The starting design is a nanobody that lies against the strands and an adjoining loop of its target, a ferrous iron transporter FeoA-like domain-containing protein from Halobacteriaceae. All structures and binding effects described here are computed, and none is measured.

Target: MNSSEESGTVVAEMEAGQTGRIERVGAEIRKQVTSMGVRPGQELEFHTKQPFNGPVVVSVGHSMTSLSREYARQIIVSLE

Starting nanobody: EVQLVESGGGLVQAGGSLRLSCVASGIISGKNIRAWYRQPPGNERDWVATIDPKLGFYADSVKGRFTVSRDNAKNTLYLQMNSLEPEDTATYYCWDSNAKIWGQGTLVTVSS

Predicted structure:
């Protein structure tokens, strides 16, 4: 069992219209998503899940982007 | 009005390759998030790949075999499909997340 607790909301489980500040990004995906502006301290707005188990659509900063469900499960925000 | 038209489907043997195209007509932003989906016969439509705007994301079942790309000057989204398997048989659809529209689809049949 992992010793980590807590807090924050997984991006994959956010709802439309929620915003939050990115707190953590999984090490496995960090390099791939940094070029998209996904890094700790940035604001993230959740827009929607694409249909049929597709990726989630979010804005990070002022840019809209898609994240696979796998990646979205590795990004933690603190809701605002 | 915006329309998406897919092409490039056909019959191919297992191990083969196909390149699908999706041409957008009408006024559409070159920064739109676009995706490929597929619907196997008798099954629900499944996500395949998304491009945004230069980085591709892929379903696990196609990683390493499929590559999504886009040519903004031609308003065209591509899906390069390599090492095709019979399980890749499906109608392939283009999706634009801003306009929330689908194309008509292009049939890919992979024979063993």

Numbering is sequential along each chain, not by an antibody scheme. The binder's Y37, R45, W95 and W102 gather around the target's P51–F52 loop, with Y37 hydrogen bonding to the backbone of P51. Binder W47 rests on target G54 and P55, while CDR1 and CDR2 reach target M36, P55, M64, T65, S66 and Y71. Each round alters the baseline, the best design so far.

## Round 1: I33L/W95F

Binder I33 lies against target M64 and T65, and W95 against target P51. The two swaps are predicted to diminish binding, and no reliable pose emerges. A smaller ring may cover the proline less well, or leucine's branching may fit poorly.

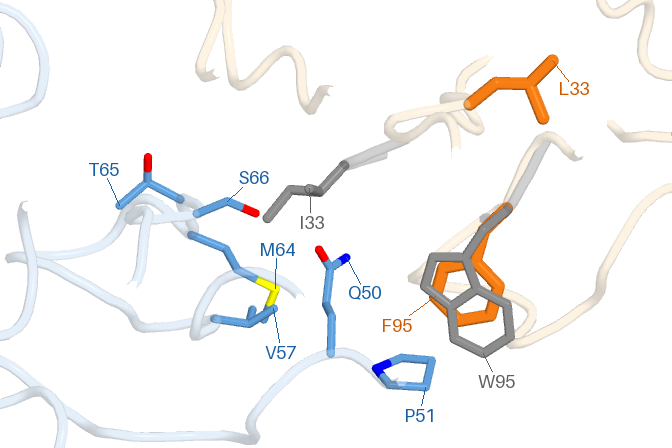
I33L/W95F overlaid on the earlier pose near target P51, M64 and T65, with old side chains gray, new ones orange and target residues blue. These views use one predicted model apiece and draw its polar contacts as dashes; the text counts only contacts that most of the models share.

## Round 2: I33V/W95R

The same binder residues change, I33 beside target M64 and T65 and W95 on target P51. Predicted binding again diminishes, with no dependable pose. Both rounds remove tryptophan, hinting that its broad face suits the proline, though neither changes it alone.

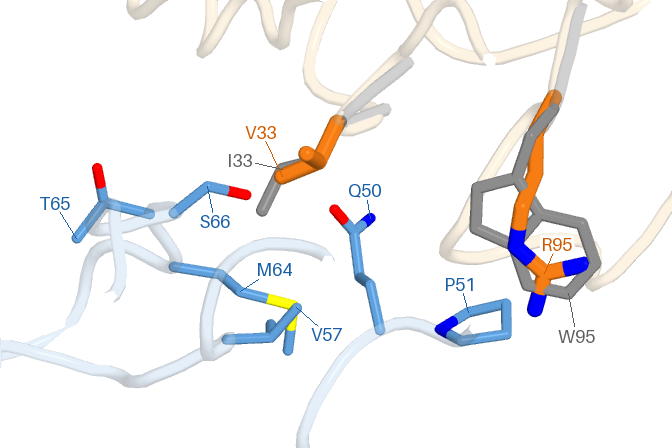
I33V/W95R overlaid on the earlier pose near target P51, M64 and T65.

## Round 3: I33V/L55I/S97N

Binder I33 contacts target M64 and T65, L55 contacts target M36, and S97 only grazes target Q50. This trio is predicted to boost binding and becomes the baseline.

V33 now meets target T48, I55 meets target M64, and N97 hydrogen bonds to target T48. Binder T50 and F57 also pick up target Q50 and V57, respectively. Asparagine's longer reach may help, but the credit is shared.

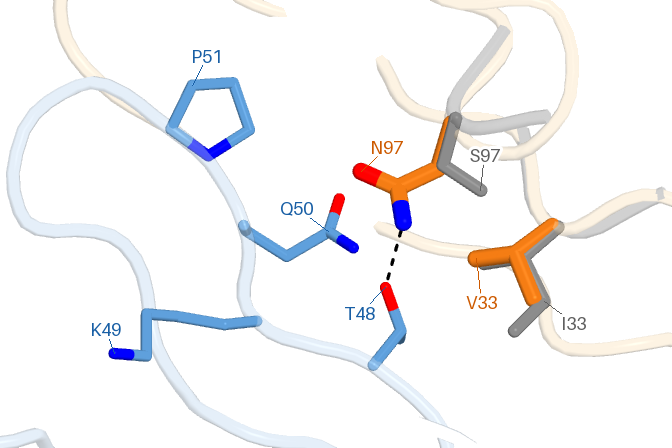
I33V/S97N near target T48 and Q50, with the old binder overlaid on the new pose.

## Round 4: S29K/V33I

In CDR1, S29 has no lasting target contact and V33 sits on target T48. The pair is predicted to diminish binding. K29 finds no partner, and I33 merely brushes target H47, T48, Q50 and V57, suggesting that the larger side chain seats poorly in this setting.

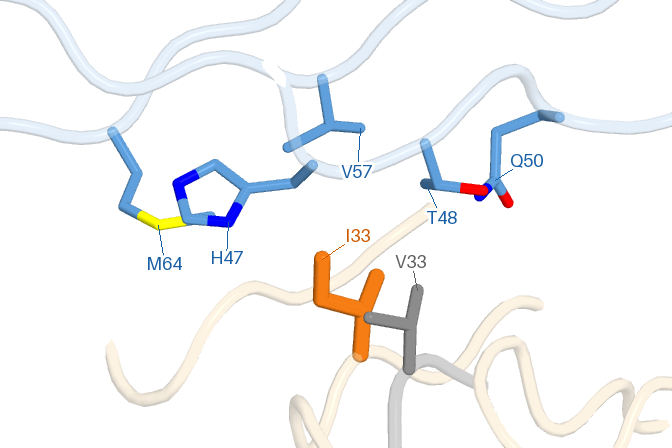
V33I near target H47, T48, Q50 and V57.

## Round 5: A35S/F57Y/N97T

Binder A35 skims target Q50, F57 spans target V57, M64, T65 and S66, and N97 bonds to target T48. The prediction is sharply diminished binding, without a credible pose. Added hydroxyls may be costly to bury, or threonine may be too short to replace the amide.

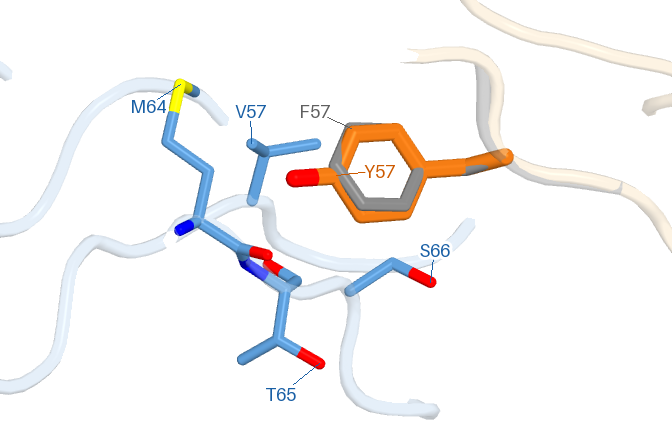
F57Y overlaid on the earlier pose near target V57, M64, T65 and S66.

## Round 6: S29K/D52V

Binder S29 still lacks a steady partner, while D52 now lies against target M64. Together the swaps are predicted to boost binding greatly, and both carry forward.

V52 contacts target V57 as well as M64, whereas K29 stays free. Since S29K also appears in the unfavorable round 4, valine is the likelier source of the gain. It replaces a charge, costly to strip of water, with a small hydrocarbon beside two nonpolar side chains.

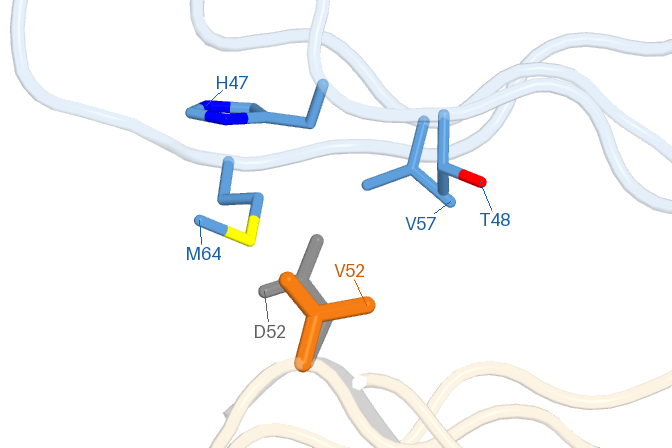
D52V near target V57 and M64.

## Round 7: V33I/P53Y

Binder V33 by now only grazes target T48 and Q50, and P53 has no persistent contact. A boost in binding is predicted, making this the new baseline.

I33 settles on target H47 and T48, and Y53 covers target M64, a plausible gain because aromatic rings pair well with methionine. V33I also features in round 4, where it makes only glancing contacts, so its fit seems to depend on its neighbors.

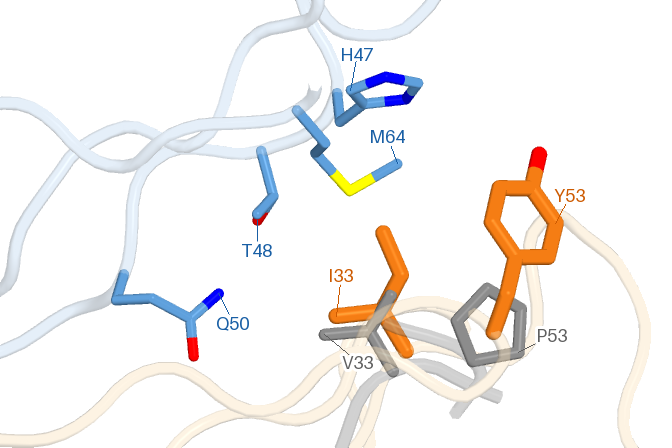
V33I/P53Y near target H47, T48 and M64.

## Round 8: A35K/V52Y

Binder A35 sits at the edge of target Q50, and V52 against target V57 and M64. These swaps are predicted to diminish binding severely, leaving no trustworthy pose. Both enlarge small residues, so crowding is plausible, as is the cost of burying lysine's charge.

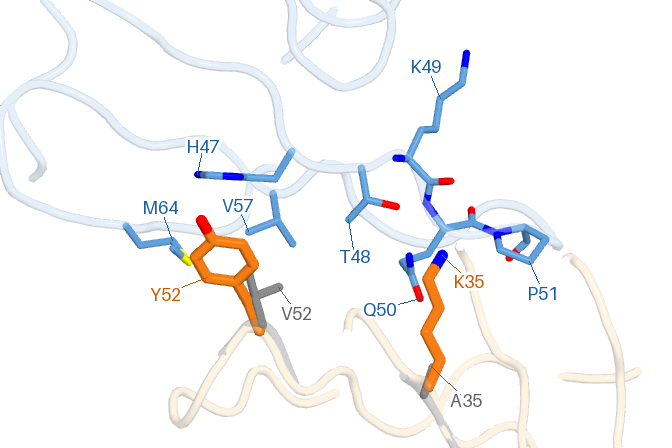
A35K/V52Y overlaid on the earlier pose near target Q50, V57 and M64.

## Round 9: F57Q/W95Q

Binder F57 covers target V57 and M64–S66, and W95 covers target P51. With both rings replaced, predicted binding diminishes steeply.

Q57 bonds to target S66 and touches L67, while Q95 bonds to target Q50. Binder I33 slips from target H47 and T48 to V57, and I55 leaves target M64. The new hydrogen bonds apparently cannot repay the lost nonpolar contact.

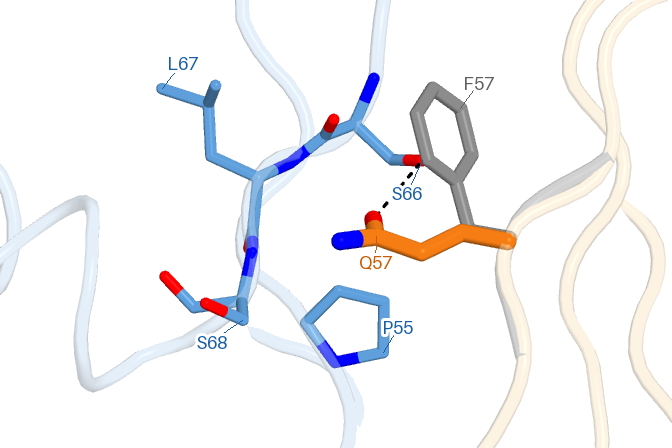
F57Q near target S66 and L67, with the old binder overlaid on the new pose.

## Round 10: I33T/A35V/N97D

Binder I33 rests on target H47 and T48, A35 borders target Q50, and N97 bonds to both T48 and Q50. The combination is predicted to diminish binding heavily, and its placement is uncertain. Aspartate cannot donate side-chain hydrogen bonds as asparagine does, though a polar residue at 33 or extra bulk at 35 could also be responsible.

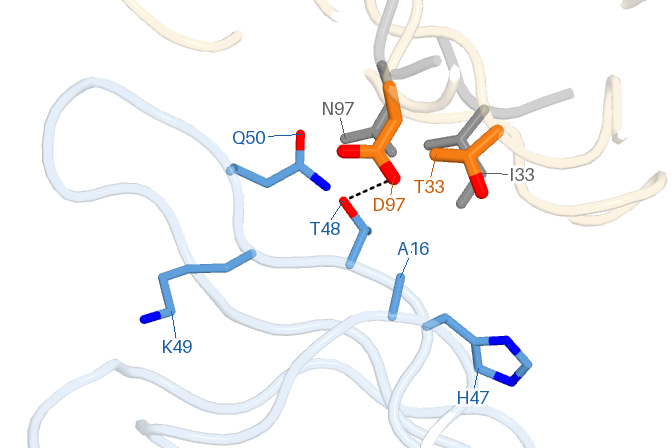
I33T/N97D near target H47, T48 and Q50.

## Round 11: T50W/F57D

Binder T50 touches and hydrogen bonds to target Q50, while F57 lies across target V57 and M64–S66. Binding is predicted to diminish markedly.

W50 contacts target V57, T65 and S66, and both it and D57 bond to S66. Binder I33 loses target H47 and T48, and V52 loses target V57. The bulky tryptophan may displace its neighbors, while aspartate offers little to a nonpolar patch.

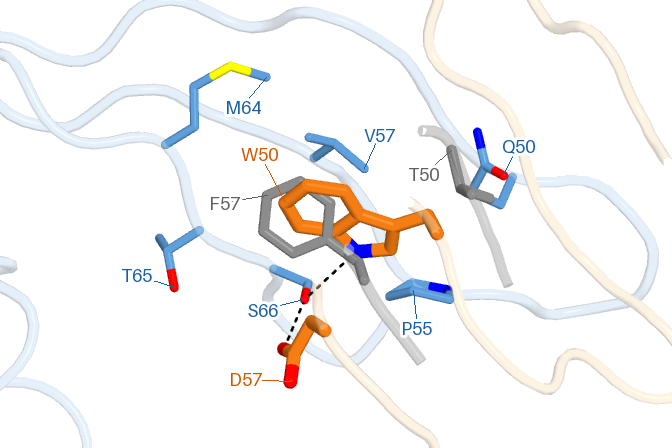
T50W/F57D near target Q50, V57, T65 and S66.

## Round 12: V52Y/Y53V/F57T

All three binder residues touch target M64; V52 and F57 also reach target V57, and F57 extends to T65 and S66. The reshaped CDR2 is predicted to diminish binding greatly.

Y52 meets target H47 and M64, V53 has no steady partner, and T57 touches M64 and bonds to target S66. Binder Y37 also loses target F52, and T50 no longer rests on target Q50. Moving the bulk from 53 to 52 may disturb the wider fit.

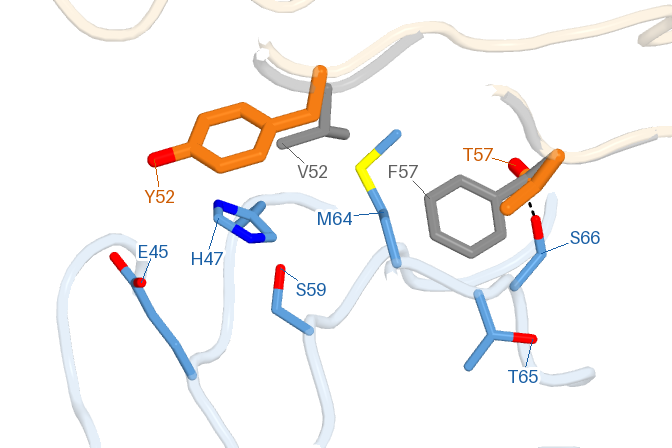
V52Y/F57T near target H47, M64 and S66, with the old binder overlaid on the new pose.

## Round 13: N98K/A99R

Neither N98 nor A99, in the binder's CDR3, holds a target contact. Predicted binding is essentially unchanged, and the baseline stays. K98 and R99 find no partners either, so their charges probably remain in solvent.

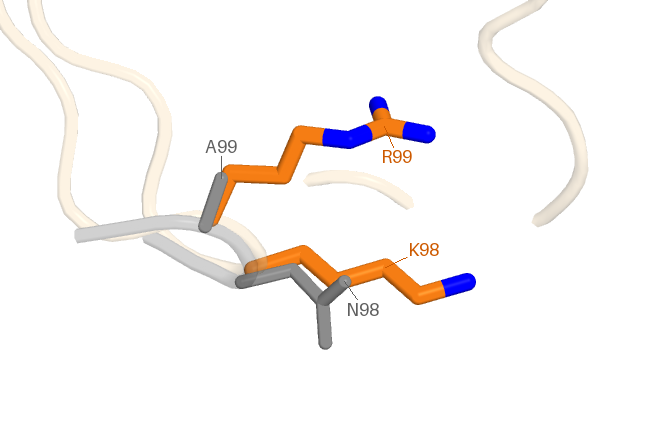
N98K/A99R, with no target residue near enough to draw.

## Round 14: K31Y/Y53S/F57W

Binder K31 forms a salt bridge with target E45 and a hydrogen bond with H47. Y53 lies on target M64, and F57 on target V57 and M64–S66. The set is predicted to diminish binding.

Y31 takes up target M64, S53 has no stable contact, and W57 lies on target M36, T65 and S66. Binder I55 leaves M64, and I33 trades target H47 and T48 for V57. Thinner cover over the methionine may explain the decline.

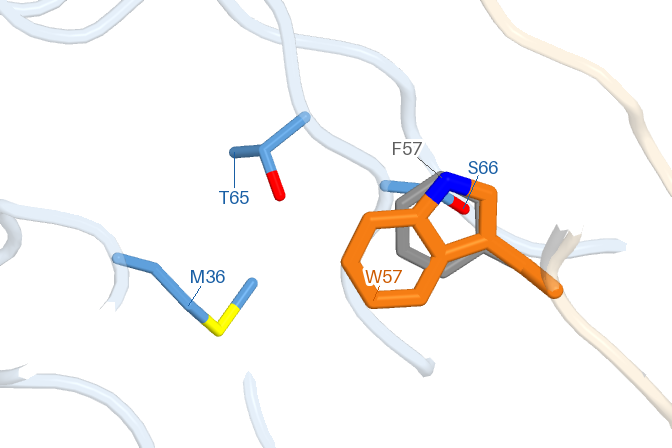
F57W near target M36, T65 and S66, with the old binder overlaid on the new pose.

## Round 15: K31Y/F57V

Binder K31 pairs with target E45 and H47, and F57 spans target V57 and M64–S66. The swaps are predicted to leave binding about level, so the baseline stands.

Y31 has no steady partner, but the valine retains the phenylalanine's contacts. Binder W47 gains target Q50 and T50 gains target V57, while V52 loses that valine and Y53 loses target M64. In this combination, neither the salt bridge nor a ring at 57 appears essential.

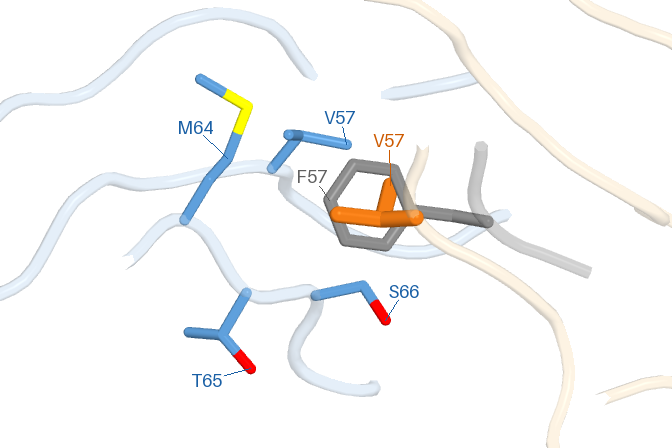
F57V near target V57, M64, T65 and S66.

## Round 16: I33N/T50Q/F57Q

Binder I33 contacts target H47 and T48, T50 bonds to target Q50, and F57 covers target V57 and M64–S66. Introducing these amides is predicted to diminish binding.

The pose shifts, and N33 only skims target Q50 and S66. The binder's new Q50 bonds to target Q50 and S66, and Q57 to target S66 and S68. Binder V52 and Y53 both leave target M64, so hydrogen bonds again seem a poor exchange for nonpolar packing.

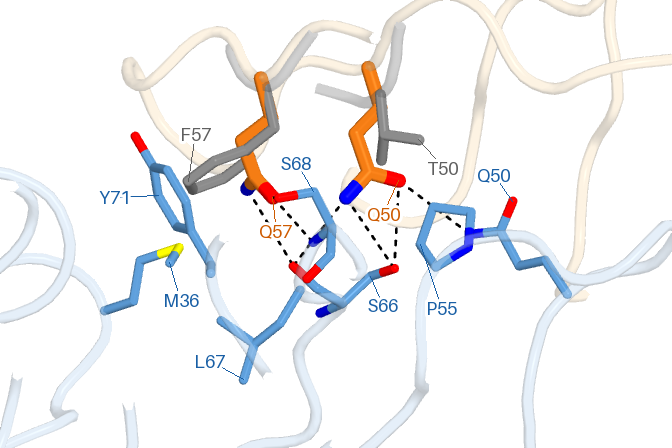
T50Q/F57Q near target Q50, S66 and S68, with the old binder overlaid on the new pose.

## Round 17: F57I/N97S

Binder F57 stretches over target V57 and M64–S66, and N97 links target T48 and Q50. The model predicts strongly diminished binding.

I57 keeps only target T65 and S66, and S97 bonds only to target Q50. Binder V52 also loses target V57. Serine may be too short to bridge both partners, and the contacts do not explain why isoleucine misses a patch that valine reaches.

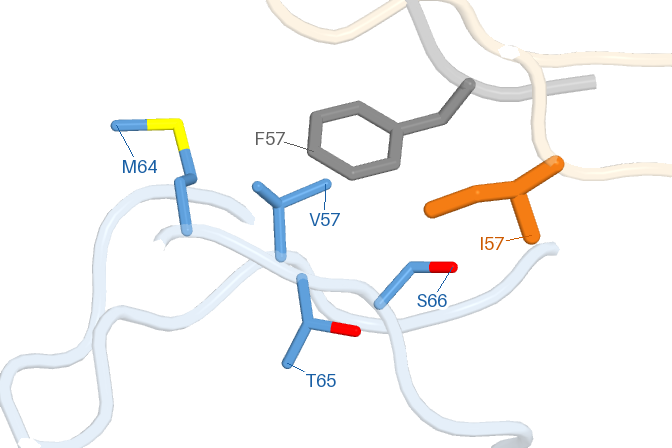
F57I near target V57, M64, T65 and S66.

## Round 18: I33Y/F57N

Binder I33 sits on target H47 and T48, and F57 on target V57 and M64–S66. This pair is predicted to diminish binding by a wide margin.

Y33 spreads over target T48, V57 and M64, while N57 bonds to target S66. Binder V52 loses target V57 and I55 loses M64, suggesting that the tyrosine intrudes on space CDR2 otherwise fills.

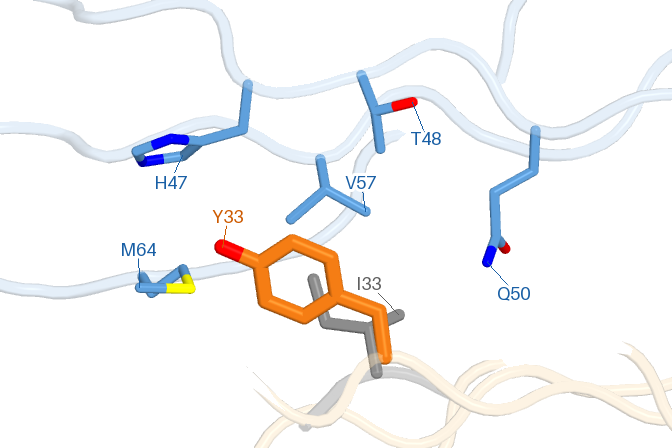
I33Y near target T48, V57 and M64, with the old binder overlaid on the new pose.

## What the target favors

The best design is that of round 7, carrying S29K/D52V/P53Y/L55I/S97N, with I33 restored. It has a confidently modelled interface and is predicted to bind far better than the start.

Final nanobody: EVQLVESGGGLVQAGGSLRLSCVASGIIKGKNIRAWYRQPPGNERDWVATIVYKIGFYADSVKGRFTVSRDNAKNTLYLQMNSLEPEDTATYYCWDNNAKIWGQGTLVTVSS

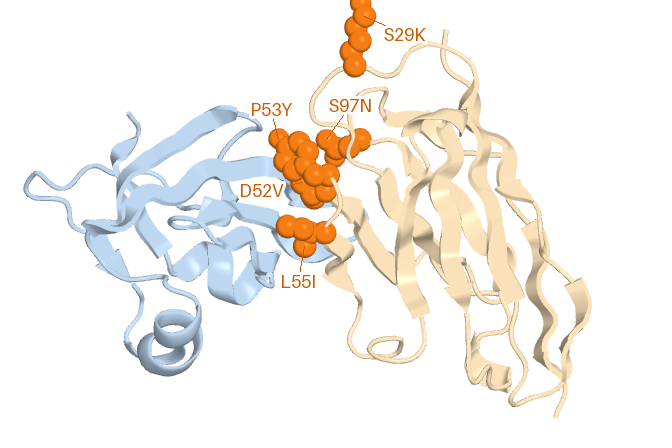
The whole final complex, with the target pale blue, the binder pale orange and side chains that differ from the start as orange spheres.

The predictions favor nonpolar cover over target V57 and M64: a compact valine at binder position 52, tyrosine at 53, isoleucine at 55, and a side chain at 57 that also reaches target T65 and S66, as phenylalanine does and valine can. They likewise favor keeping binder Y37, R45, W95 and W102 around the target's P51–F52 loop and W47 on target G54 and P55, although of these only W95 is varied.

Between those patches, the favored residues are a modest aliphatic at binder position 33 against target H47 and T48, threonine at 50 bonding to target Q50, and asparagine at 97 bridging target T48 and Q50. Binder K31's salt bridge to target E45 looks optional, and positions 29, 98 and 99 make no steady contact.

The predictions disfavor enlarging binder positions 35, 50 or 52, putting tyrosine at 33, replacing W95, and exchanging nonpolar contact at 57 for hydrogen bonds to target S66. Because every round combines swaps, these preferences are inferred from patterns across the variants.